Target, the ribosome maturation factor RimM from a Xanthomonadales bacterium: MSESSATADTRWVALGRLGKTHGLAGWMWIRSDCDPADAIFQYQPLRARQGKQCMDVIWEQSQIHAKGMIAKISGIDSPEQAKLWTSAVLEIPRDALPDAGEDSWYWADLQGLRVIGVDGFDFGKIDHLFDTGGGTIMAVRRGGKERLVPFILDQVVKQVNIAEGLITVDWDPDF

Starting design, a 78-residue minibinder: RSFSEANSQRITRAQLERLKERSEEFWVRRLSDDIVIIIPTFRIGGRIVLAMVRVDEATGEIRLVILTPGFTLEQLQQ

This is the structural model for those sequences.
């Protein structure tokens, strides 16, 4: 039995692991503990964890082979990048299904809202959100550019106006 | 000035590696060929401390914002 404490964190449920790199474009073999095995491509939010290192996993493509499954993760574009994550555990939060409470509703209400800086800078729209152990991060996109903005009320997020589709933030667009 | 502009500080690569070592976990997101965001989480005295780090791989500049008030870089590196 592994002495690693990676399995002691009950906030997360393991669904599989990232395997070896495949090819030159950053594809990786996927070991899935899901049934059916390809259900692992449907779960969100999903992270890869290797020790203390975590990354948000967004699948760009996947392929099912007789030998197993391969997939392309957004932001992993070379064998060198992919190699850093071999053997990482693929996990979802234990409470991944939305609670009928307030917090799960806010993510669905926040996606697609326009993010404007207090100085008028247009960050774009919220593409998705993810949680980093008690802190929510907005992935905000405008054209081909993505920015990460922490969802911290009062300190960073100054106003959330669902009805007008707008969030006002005090954040450096060049961060 | 934005919050991150007013509250950011430059750190060294060695300081970044120590932050990663001392964190409970850290999240990594590559935004471009040159820009990587690292989001370490710390547990100090039963409180969760949040930070964000911007690494510019083209220039070597590394910026840190501590998002939880009342904490310093020195405390996070202990």
């Amino acid at each position: 039995m592994s002495e690693s404490s990676a399995t002691a964190d009950t906030r997360w449920v393991a669904l599989g692991r990232l395997g070896k790199t495949h090819g030159l474009a950053g594809w990786m073999w996927i070991r899935s503990d899901c049934d059916p095995a390809d259900a692992i491509f449907q779960y969100q939010p999903l992270r890869a964890r290797q020790g203390k290192q975590c990354m948000d996993v967004i699948w760009e493509q996947s392929q099912i082979h007789a030998k197993g499954m391969i997939a392309k993760i957004s932001g992993i574009d070379s064998p060198e990048q992919a190699k850093l994550w071999t053997s990482a555990v693929l996990e979802i939060p234990r409470d991944a299904l939305p609670d009928a409470g307030e917090d799960s509703w806010y993510w669905a209400d926040l996606q697609g809202l326009r993010v404007i800086g207090v100085d008028g800078f247009d960050f774009g729209k919220i593409d998705h959100l993810f949680d980093t152990g008690g802190g929510t991060i907005m992935a905000v996109r405008r054209g081909g550019k993505e920015r990460l903005v922490p969802f911290i009320l009062d300190q960073v997020v100054k106003q959330v106006n669902i009805a007008e589709g707008l969030i006002t933030v005090d954040w450096d667009p060049d961060f | 000035r934005s919050f991150s502009e007013a509250n950011s500080q430059r750190i060294t690569r060695a300081q970044l590696e120590r932050l990663k070592e001392r964190s409970e976990e850290f999240w990594v997101r590559r935004l471009s060929d040159d820009i990587v965001i690292i989001i370490p989480t710390f547990r100090i005295g039963g409180r969760i401390v949040l930070a964000m780090v911007r690494v510019d791989e083209a220039t070597g500049e590394i910026r840190l914002v501590i998002l939880t008030p009342g904490f310093t870089l020195e405390q996070l590196q202990q």

The site lies on target strands that present Phe130, Thr132, Ile137, Glu146, Leu148 and Pro150. Beside them are a glycine-rich turn, Gly133 to Gly135, and a tail running from Asp170 to Phe175 that mixes aromatic and acidic side chains. The starting binder lays its own strands across this surface and sets its first helix against the tail. Its first strand also reaches a separate target patch around Trp12, Arg47 and Lys52 to Asp56.

All structures and binding changes described here are computational predictions, with no measurement to confirm them. Each trial makes one substitution in the incumbent, the best design so far, and is judged against it.

The first trial, M52A, is predicted to be severely damaging. The binder's Met52 extends from its third strand to lie among target Leu148, Pro150, Trp171 and Phe175, where the strands meet the tail. With alanine, the complex cannot be modelled reliably, so there are no new contacts to examine. A methyl group probably leaves too much of this hydrophobic space empty.

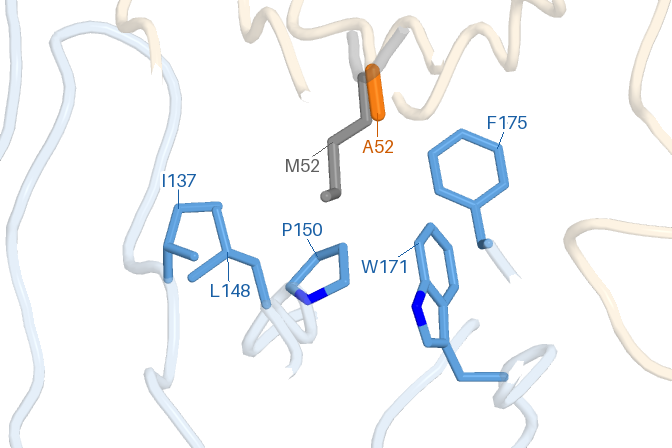
M52A with target Ile137, Leu148, Pro150, Trp171 and Phe175; in the close-ups, the old side chain is gray, the new one orange and the target's residues blue. Here and below, any dashes link polar atoms that lie close in one sampled model; only those that persist from model to model count as bonds in the text.

I39E ranks far lower than the starting design. Ile39, on the binder's second strand, rests against target Phe130, Thr132 and Ile137, and the glutamate variant yields no trustworthy binding geometry. The likely problem is that a carboxylate would have to shed its water in a largely nonpolar patch with no positive partner.

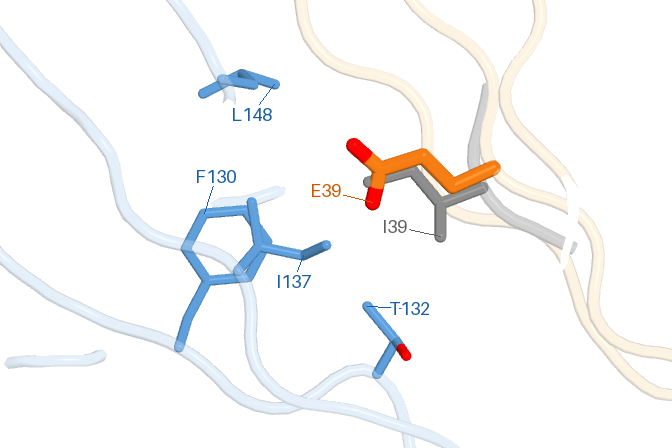
I39E beside target Phe130, Thr132, Ile137 and Leu148.

I37W is expected to reduce affinity sharply. Ile37 lies on the same binder strand and touches target Leu148 and Phe175. Tryptophan preserves the hydrophobic character, yet the placement of the binder becomes uncertain. This suggests a size limit, with the rigid indole too large for the space that isoleucine occupies.

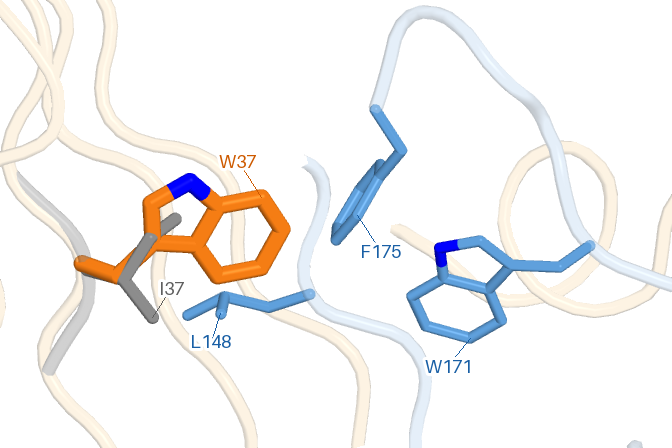
I37W with target Leu148, Trp171 and Phe175.

For L50Y, the predicted effect is positive. Leu50, on the binder's third strand, only grazes target Thr132 and Gly135, whereas tyrosine settles against Gly134 and Gly135. Glycines leave their backbone exposed, and a flat ring can cover it closely, which plausibly explains the gain even though binder Met52 loses contact with target Pro150. The Tyr50 design becomes the incumbent.

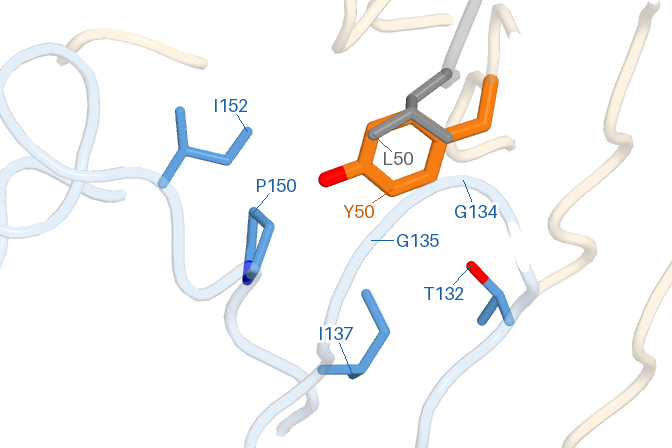
L50Y near target Thr132, Gly134, Gly135, Ile137, Pro150 and Ile152.

S4Y is predicted to be tolerated, with no clear change. In the binder's first helix, Ser4 touches target Trp171 and hydrogen-bonds to the backbone of Asp172. Tyrosine also hydrogen-bonds to Asp172 and spreads across Trp171, Asp172 and Phe175. However, binder Ser2 and Phe3 both lose Trp171, and Phe3 no longer rests against Asp170. The gains and losses may cancel, and the incumbent keeps its serine.

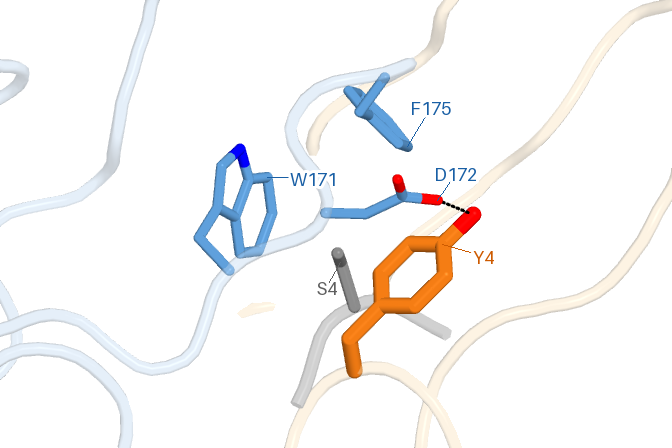
S4Y with target Trp171, Asp172 and Phe175, the old binder laid onto the new pose.

R63E ranks well below the incumbent. From the binder's fourth strand, Arg63 forms a salt bridge with target Asp172, donates a hydrogen bond to the backbone of Asp174 and leans on Phe175. Glutamate retains only a faint contact with Phe175. A new contact between binder Met52 and target Ile137 does not compensate, probably because the reversal both removes polar links and brings negative charge to an acidic tail.

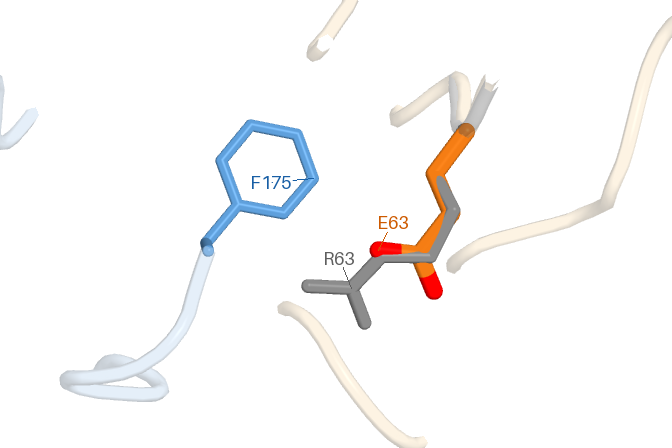
R63E and target Phe175, with the old binder superimposed on the new pose.

E5R is expected to reduce affinity. Glu5, in the binder's first helix, sits against target Asp172 despite their like charges. Arginine turns that pairing into a salt bridge, and binder Ser4 gains contact with target Phe175. These changes look favorable and do not explain the result. A salt bridge in a model is not enough to show that a design has improved, and Glu5 stays.

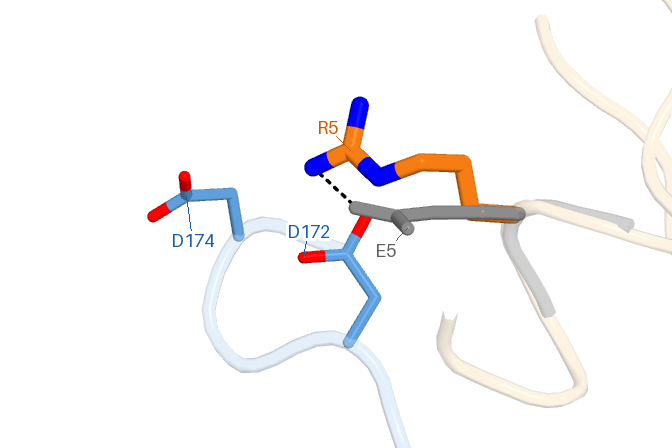
E5R beside target Asp172 and Asp174, with the old binder aligned to the new pose.

The predicted effect of L67F is negative. Leu67 sits in a binder loop and meets target Pro150, Ile152 and Trp171, and phenylalanine reaches the same residues. Elsewhere, binder Leu31 gains target Leu148 while binder Phe3 loses Trp171. The ring finds no new partner, and its bulk may disturb the way neighboring side chains fit around Trp171.

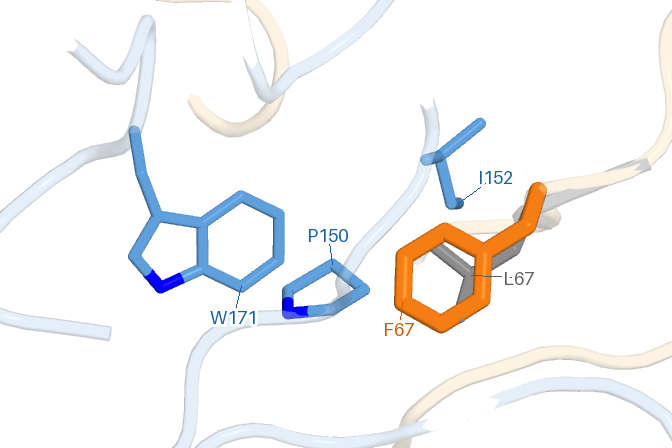
L67F among target Pro150, Ile152 and Trp171, the old binder overlaid on the new pose.

M52L also ranks lower. In the incumbent, Met52 contacts target Leu148, Trp171 and Phe175. Leucine keeps the aromatic partners but trades Leu148 for Pro150. New contacts appear elsewhere, from binder Ser4 to target Phe175, Glu25 to Lys52 and Trp27 to Asp131, without rescuing the design. Taken with the alanine result, this suggests that the position benefits from methionine's length and flexibility as well as its hydrophobicity.

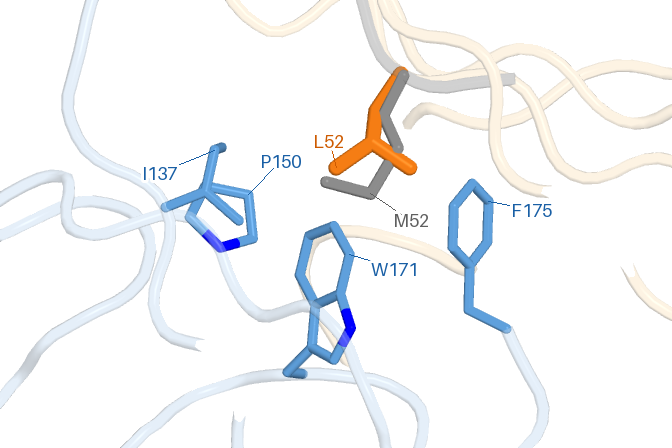
M52L with target Ile137, Pro150, Trp171 and Phe175, the old binder laid onto the new pose.

I48K is predicted to be damaging. Ile48, on the binder's third strand, lies against target Gly134, while lysine only brushes Gly133 and Gly134. Binder Glu25 picks up a contact with target Lys52, but the lysine at position 48 finds no salt bridge. A compact nonpolar side chain seems to cover this turn better than a mobile, charged one.

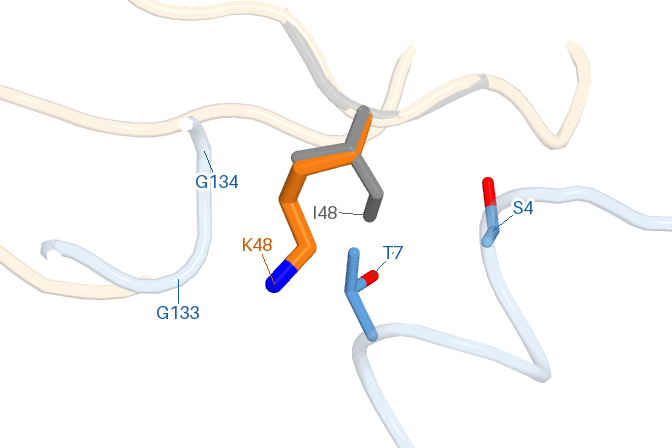
I48K near target Ser4, Thr7, Gly133 and Gly134, with the old binder superimposed on the new pose.

R29F is expected to weaken binding. Arg29, on the binder's first strand, pairs with target Glu146 and rests against Leu148. Phenylalanine keeps Leu148 and adds Asp56 and Phe130, while binder Glu25 gains target Lys52 and binder Ile48 gains Gly133. The added contacts apparently cannot replace the salt bridge. Arginine suits such a mixed surface because it offers both a nonpolar stem and a charged tip.

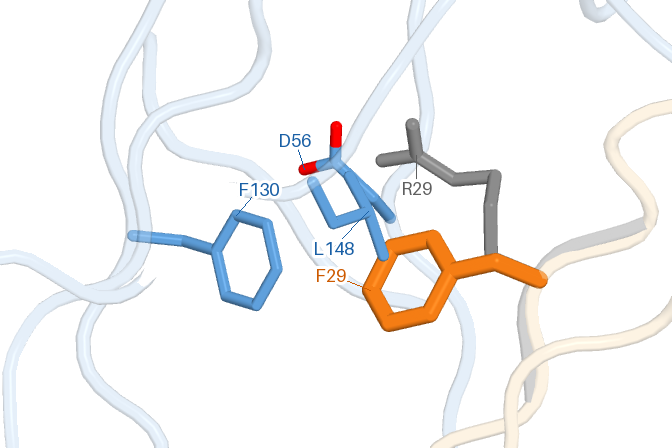
R29F with target Asp56, Phe130 and Leu148, the old binder aligned to the new pose.

K20R is predicted to be advantageous. Lys20, in the binder's second helix, has no consistent contact with the target, and arginine makes only a glancing one with target Lys52. The charge is unchanged, and the contacts offer no convincing reason for the gain. Arg20 joins Tyr50 in the new incumbent.

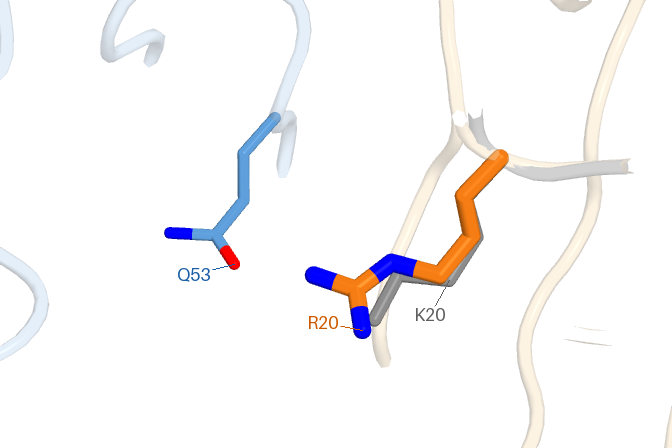
K20R near target Gln53.

Y50F ranks about level with that incumbent. Like tyrosine, phenylalanine covers target Gly134 and Gly135, and it also reaches Ile152. Binder Glu25 gains contact with target Lys52, and binder Pro69 with Gln155. Since removing the hydroxyl makes little difference, the earlier advantage over leucine probably comes from the aromatic ring. Tyr50 is retained.

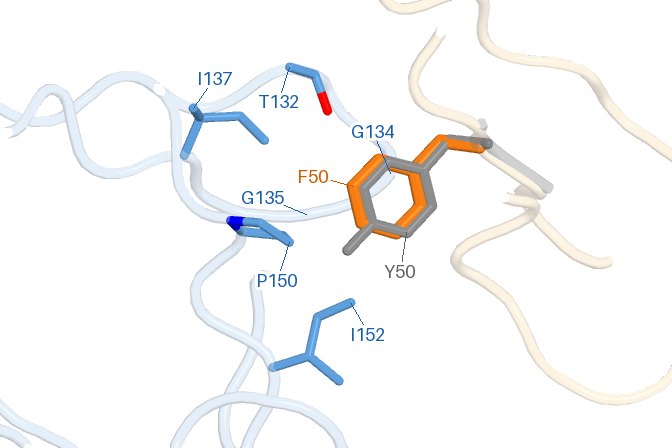
Y50F beside target Thr132, Gly134, Gly135, Ile137, Pro150 and Ile152.

W27V is expected to enhance affinity. Trp27, on the binder's first strand, contacts target Trp12, Arg47, Cys54, Met55, Phe130 and Thr132, and hydrogen-bonds to the backbone of Thr132. Valine keeps only light contact with Phe130 and Thr132. The backbone hydrogen bonds from binder Glu21 and Ser23 to target Lys52 disappear too, as does the packing of binder Phe3 against Asp170.

In exchange, binder Glu25 hydrogen-bonds to the backbone of target Gly133, Thr41 meets Gly133, and Leu31 meets Leu148. One reading is that the smaller side chain, which is well suited to a strand, lets the binder sit better against the glycine-rich turn. A residue with many contacts is not necessarily the best choice for its position. Val27 is carried into the incumbent.

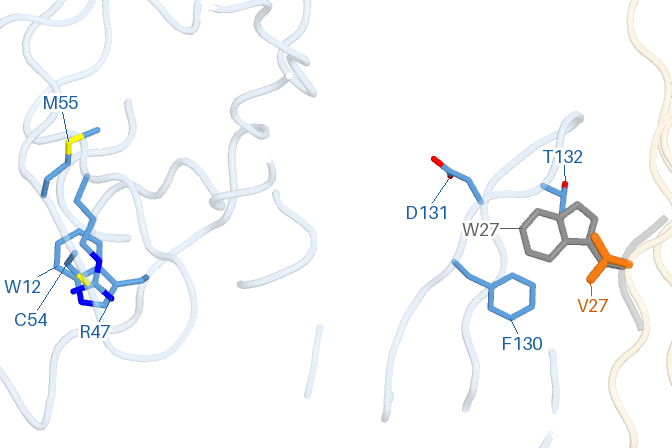
W27V with target Trp12, Arg47, Cys54, Met55, Phe130, Asp131 and Thr132.

For R54E, the predicted effect is strongly negative. Arg54, on the binder's third strand, hydrogen-bonds to the backbone of target Asp174 and lies against Phe175. With glutamate, no dependable model of the complex emerges. As at position 63, the likely cause is the replacement of a hydrogen-bond donor with a charge that the acidic tail repels.

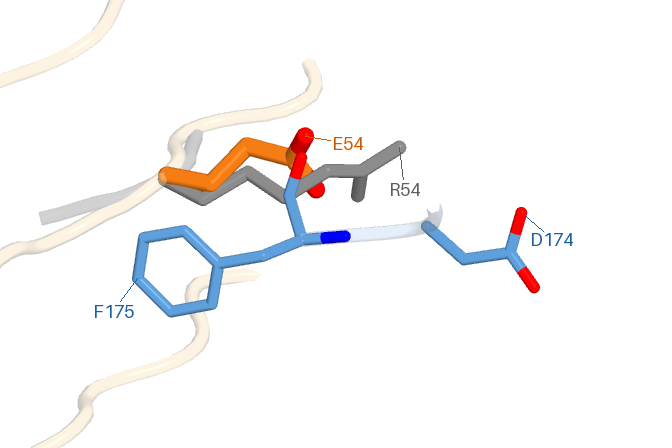
R54E next to target Asp174 and Phe175.

L67Y ranks far lower than the incumbent. Tyrosine keeps the binder's contacts with target Pro150 and Ile152 but loses the one that Leu67 makes with Trp171, and binder Tyr50 comes away from target Gly135. Both aromatic replacements at position 67 fare worse than leucine, which suggests a poor fit for a ring. The hydroxyl may add a further penalty, although the two were tried in different incumbents.

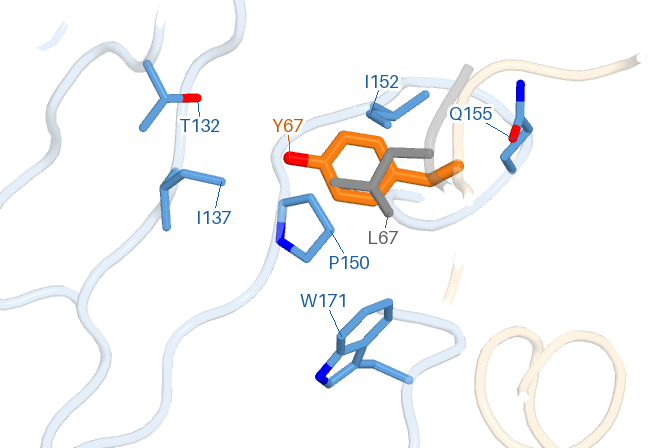
L67Y with target Thr132, Ile137, Pro150, Ile152, Gln155 and Trp171.

The best design overall carries K20R+W27V+L50Y. It ranks far higher than the starting design, and its interface is predicted with confidence.

Final design: RSFSEANSQRITRAQLERLRERSEEFVVRRLSDDIVIIIPTFRIGGRIVYAMVRVDEATGEIRLVILTPGFTLEQLQQ

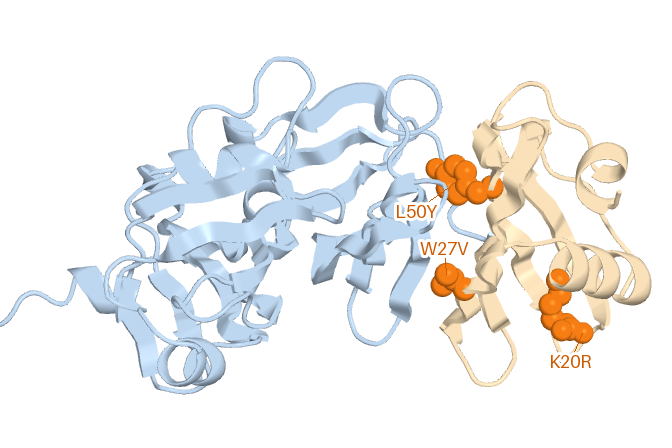
The whole final complex, with the target in pale blue, the binder in pale orange and the side chains that differ from the start as orange spheres.

Against this target, the predictions favor a binder with a closely fitted, nonpolar center. Binder Ile39 covers target Phe130, Thr132 and Ile137, and Ile37 meets Leu148. The flexible Met52 reaches Ile137, Trp171 and Phe175, while Leu67 fits among Pro150, Ile152 and Trp171. The changes to avoid here are a negative charge at 39, a bulky ring at 37 or 67, and a shorter side chain at 52.

At the target's glycine-rich turn, the predictions favor an aromatic ring at binder position 50, either tyrosine or phenylalanine, and isoleucine over lysine at 48. Nearby, the compact Val27 is preferred to tryptophan, even at the cost of contacts with the patch around target Cys54.

Around this center, the favored designs keep binder Arg29 paired with target Glu146, and Arg54 and Arg63 against the tail from Asp172 to Phe175, where glutamate is predicted to be especially costly. Positive charge is not favored everywhere, since Glu5 ranks above arginine even beside target Asp172. Arg20 is preferred to lysine for reasons the contacts leave open, and a larger side chain at binder position 4 brings no predicted benefit.